Side-chain swaps in a minibinder against a Xenorhabdus TetR family regulator

The starting design is an 82-residue helical minibinder aimed at a TetR family transcriptional regulator from Xenorhabdus thuongxuanensis.

Target: MKQAKTAKVAIELLMYDSAKRLAQPDKPSGCMLITATMNGSKQIEEVYHNVQEKRQNYQAILLKRMQQGIDDGDIAPDAPIHAMVDFYITVINGLTIQACDGANLDRLNQVIFNAIQAWPIFNGSIAH

Starting binder: GKRELIAVLESFADEIARDGDDPDFDIDDQLRRASRAMYAAAAGNRELSIMVSLIVQSVPYDITPQEYREDLLFLARAVRQA

The binder's helix 3 lays I50, M51, L54 and I55 across a hydrophobic patch made by target M32, I44, V47 and Y48. Helix 4 runs alongside, pairing binder D71 with target K54. Helix 2 meets the target's Q24–P28 loop, while the binder loop after helix 3 reaches target L14, D17, S18, R21 and Y58.

All structures and binding changes here are computed, and none is measured in the lab. Each variant is built on and compared with the best design so far, the incumbent. Swaps always name binder residues.

1. Y39F leaves predicted binding unchanged. Without its hydroxyl, this helix 2 ring still rests on target P28 and also reaches G30 and C31. Elsewhere, binder D62 loses its hydrogen bond to target Y58. The starting design remains the incumbent.

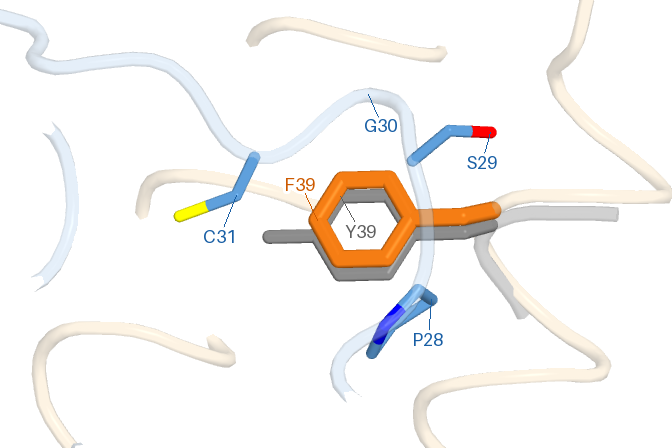
Y39F beside target P28, S29, G30 and C31, with the old side chain gray, the new one orange and target residues blue. Throughout, dashed lines are the polar contacts of just the one model drawn; the text counts only contacts that most of the models share.

2. I55R+L75M comes out level in the prediction and is not kept. On helix 3, the arginine gives up isoleucine's packing against target V47 for a hydrogen bond to N50. On helix 4, the methionine settles against V47, which leucine only grazed. The effects may offset each other.

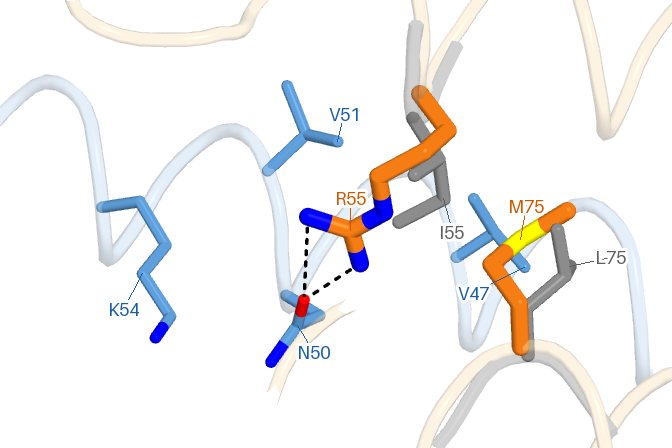
I55R+L75M near target V47, N50, V51 and K54.

3. With Q30K, predicted binding is about the same. Neither glutamine nor lysine at this helix 2 position makes a lasting contact with the target, so the new charge has no evident partner. The incumbent stays.

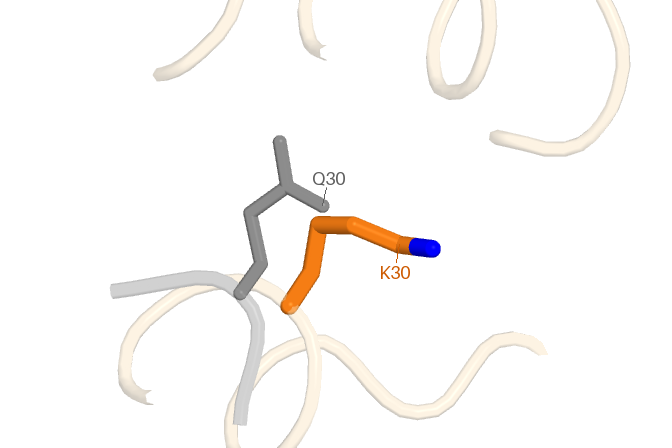
Q30K, with no target residue close enough to draw.

4. Y39F+A78V comes out ahead in the prediction and becomes the incumbent. F39 repeats its earlier contacts. On helix 4, valine packs against target Q43, E46 and V47, which alanine scarcely reached, and new hydrogen bonds appear elsewhere, including binder Q57 to the backbone of target M32. Since Y39F alone made no difference, the gain probably comes from valine filling that gap.

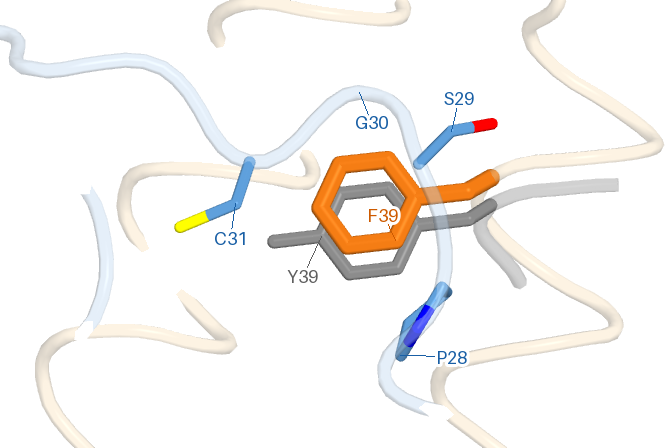
The Y39F swap of this pair, with target P28, S29, G30 and C31.

5. Y61A is expected to be a stronger binder and is carried forward. In the loop after helix 3, tyrosine lay against target D17. Alanine touches both D17 and S18 and keeps the backbone hydrogen bond to R21. Shedding the ring may let the loop sit more comfortably against this target helix.

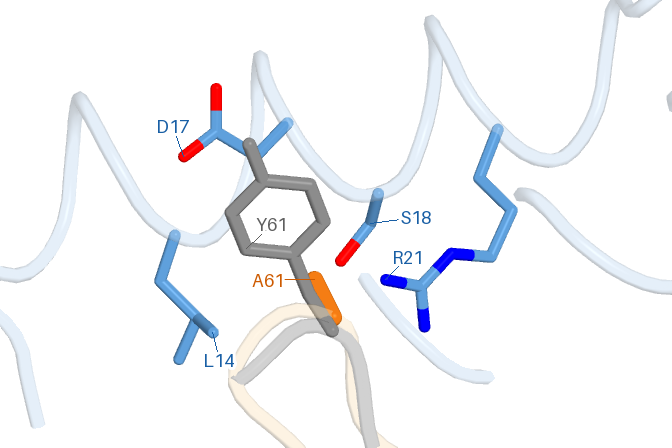
Y61A against target L14, D17, S18 and R21.

6. S53L sharply reduces predicted binding and is dropped. The helix 3 serine touched target I34, whereas leucine reaches P28, L33, T96 and C100, and the whole binder shifts. Binder L54 loses target I34, and binder P60 its backbone hydrogen bond to target R21. These look like attractive hydrophobic contacts, but extra bulk here seems to push the helix out of place.

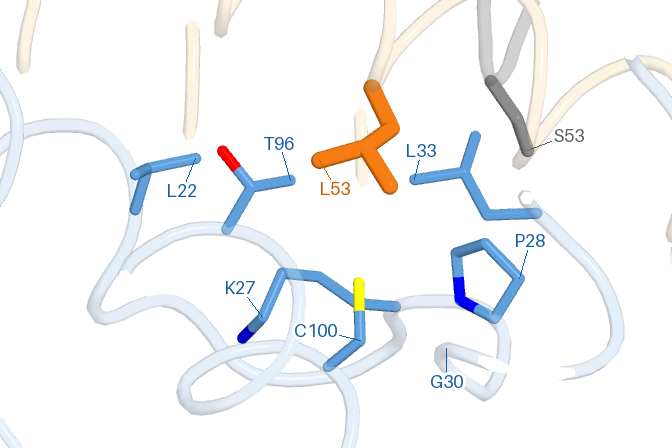
S53L among target L22, K27, P28, G30, L33, T96 and C100.

7. A82G makes no real difference in the prediction. The binder's terminal residue loses most of its contact with target Q43, while the backbone of binder V78 gains a hydrogen bond to that glutamine. The methyl group appears dispensable, and the incumbent is retained.

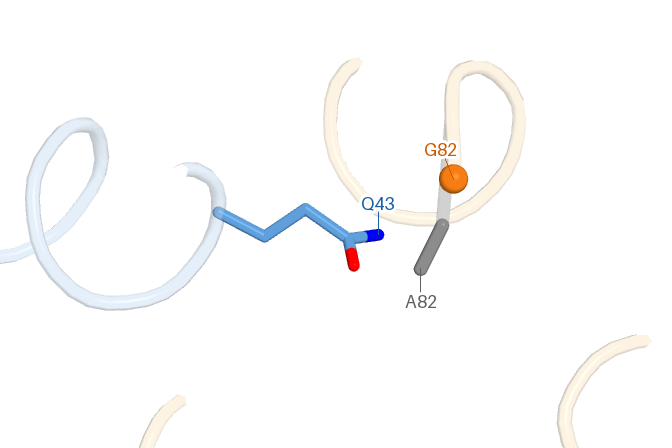
A82G next to target Q43.

8. D62E comes out far behind in the prediction. The loop aspartate packed against target Y58 and hydrogen-bonded to both Y58 and the backbone of M1. Glutamate, one carbon longer, leaves Y58 and engages only M1 and K2 at the target's N-terminus. With the charge unchanged, reach is the likely problem. D62 stays.

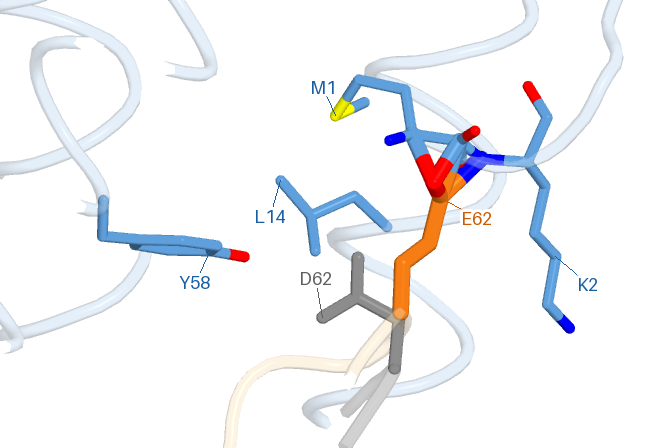
D62E with target M1, K2, L14 and Y58.

9. For E47D+M51H, predicted binding is greatly reduced, and the pair is discarded. On helix 3, E47 hydrogen-bonded to target S41 and touched I44, while M51 lay across Q43, I44 and V47. The variant cannot be placed reliably, so its contacts are unknown. A polar ring on that hydrophobic patch is a plausible liability, but the shortened acid could also contribute.

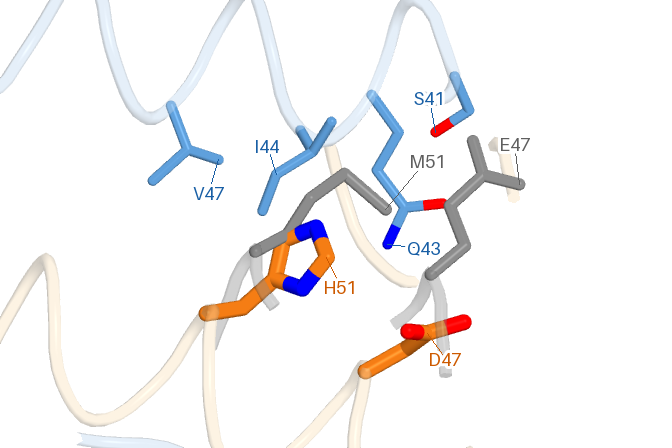
E47D+M51H near target S41, Q43, I44 and V47.

10. P60D+D71E is expected to be a much weaker binder and is not kept. In the loop, aspartate still touches target Y58 but lacks the backbone hydrogen bond that proline made to R21. On helix 4, glutamate preserves the salt bridge to target K54. Losing proline's rigidity could unsettle the loop, though neither swap is tested alone.

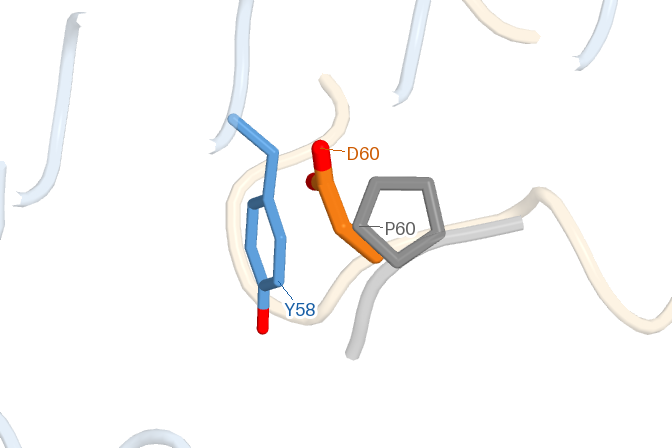
The P60D swap of this pair, beside target Y58.

11. A61R lowers predicted binding steeply. Arginine keeps alanine's contacts, adds packing on target L14 and R21, and hydrogen-bonds to the backbone of D17. However, it brings its positive charge close to R21, and binder D62 no longer packs on target Y58. Repulsion and crowding probably outweigh the additions, consistent with the earlier preference for alanine over tyrosine. A61 stays.

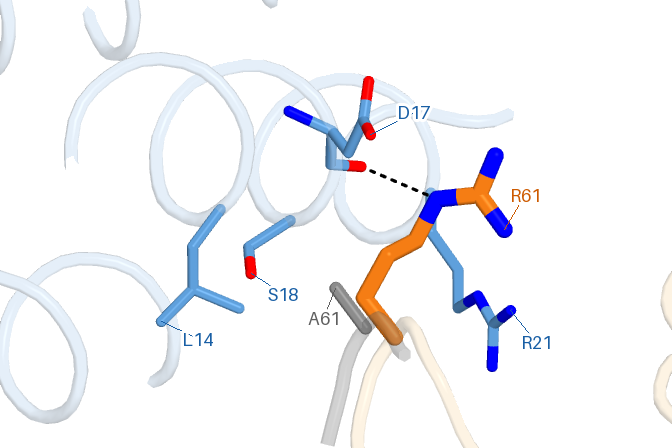
A61R against target L14, D17, S18 and R21.

12. Q57W improves predicted binding and becomes the incumbent. The helix 3 glutamine hydrogen-bonded to the backbone of target M32. Tryptophan instead nestles among target L22, K27, L33, T96, A99 and C100, a largely nonpolar pocket that suits a broad ring. Binder S35 also gains hydrogen bonds to target D26. Leucine at position 53 reached some of the same pocket, so the position from which it is filled seems to matter.

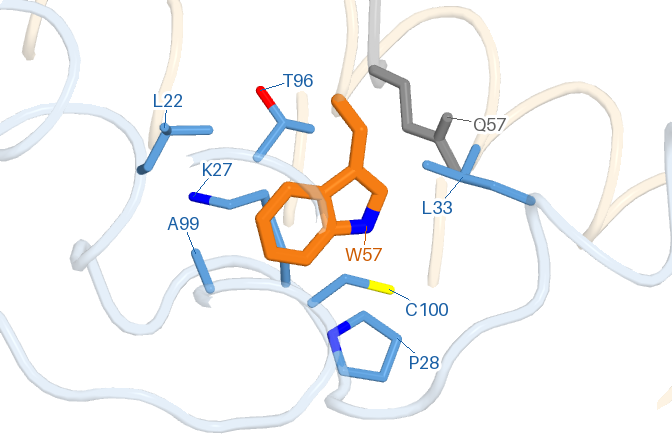
Q57W among target L22, K27, P28, L33, T96, A99 and C100.

13. D62I falls behind in the prediction and is set aside. Isoleucine packs on target L14, Y58 and I61 but cannot replace aspartate's hydrogen bonds to Y58 and M1. Binder S35 also parts from target D26. Taken with D62E, this suggests that the site prefers a short polar side chain.

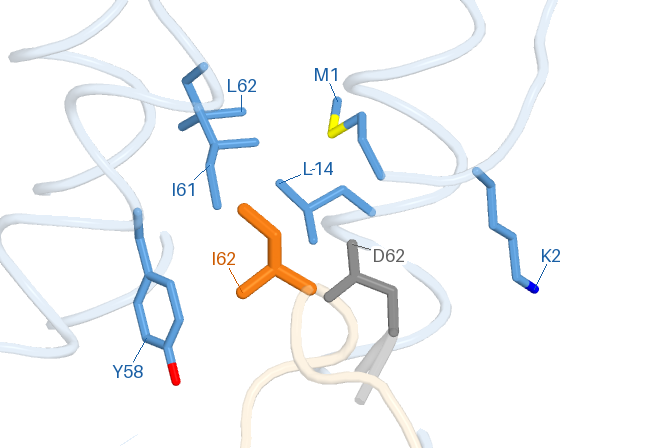
D62I with target M1, K2, L14, Y58, I61 and L62.

14. With E47D+S58R, the design is expected to bind more weakly, so the incumbent holds. Both swaps lie on helix 3. Aspartate touches target I44 as glutamate did, and arginine keeps serine's contact with V51 while extending to K54. Approaching that lysine may be electrostatically unfavorable, and binder S35 and R36 lose contacts with target D26, but the cost cannot be assigned to either swap.

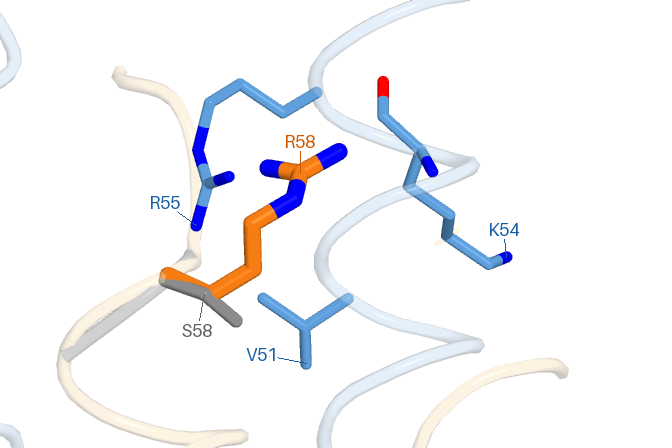
The S58R swap of this pair, near target V51, K54 and R55.

15. Predicted binding is reduced by S49D, which is not kept. The helix 3 serine only brushed target M32, and aspartate finds no stable partner. Farther off, binder R32 and S35 lose contacts with target D26. The local contacts do not explain the decline.

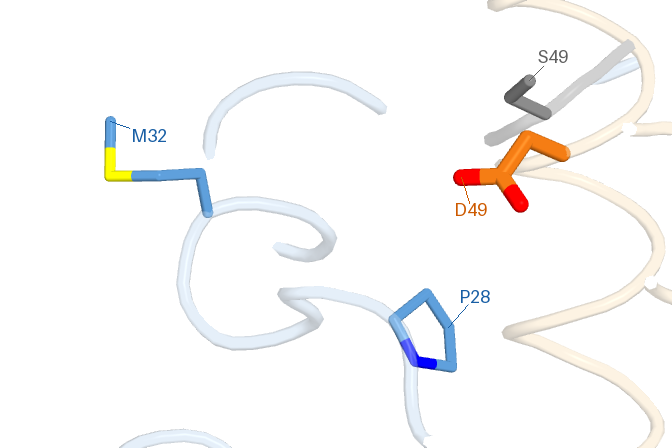
S49D near target P28 and M32.

16. W57Q+V78E comes out behind in the prediction and is discarded. Glutamine regains its hydrogen bond to the backbone of target M32 but, of tryptophan's pocket contacts, keeps only T96. Glutamate loses valine's packing on target Q43 and puts a negative charge beside E46. Both swaps remove side chains associated with earlier gains, so both may contribute.

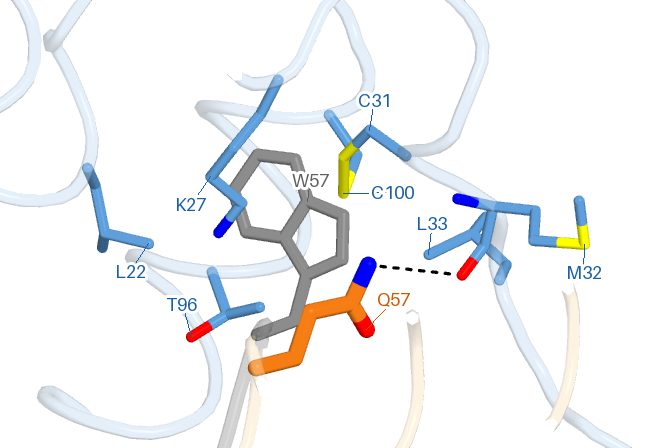
The W57Q swap of this pair, with target L22, K27, C31, M32, L33, T96 and C100.

The best design is variant 12, carrying Y39F+Q57W+Y61A+A78V. It comes out far ahead of the start in the prediction, with a confidently modelled interface.

Its sequence: GKRELIAVLESFADEIARDGDDPDFDIDDQLRRASRAMFAAAAGNRELSIMVSLIVWSVPADITPQEYREDLLFLARVVRQA

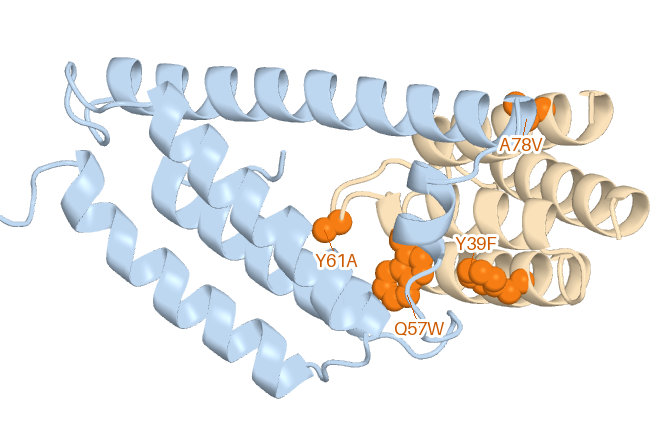
The final complex, with the target pale blue, the binder pale orange and side chains that differ from the start as orange spheres.

The predictions favor a binder that covers the target's I44, V47 and Y48 patch with nonpolar side chains, here I50, M51 and L54, and fills the pocket around target L22, L33 and C100 with tryptophan at position 57. Binder position 78 appears to suit a compact hydrophobic residue against target Q43, E46 and V47. In the binder's loop, they favor alanine at 61 against target D17 and S18, and aspartate at 62 to hydrogen-bond with target Y58. Binder S35 with target D26, and binder D71 with target K54, supply further polar contacts, though neither is tested in isolation. Binder positions 30, 39 and 82 tolerate the swaps tried.

The predictions disfavor leucine at binder position 53, aspartate at 49, large side chains at 61, and a longer or nonpolar replacement at 62. Positive charge beside target R21 is best avoided, as, less certainly, are positive charge near K54 and negative charge near E46. Extra contacts seem to help only when the side chain fits the space and charge around it.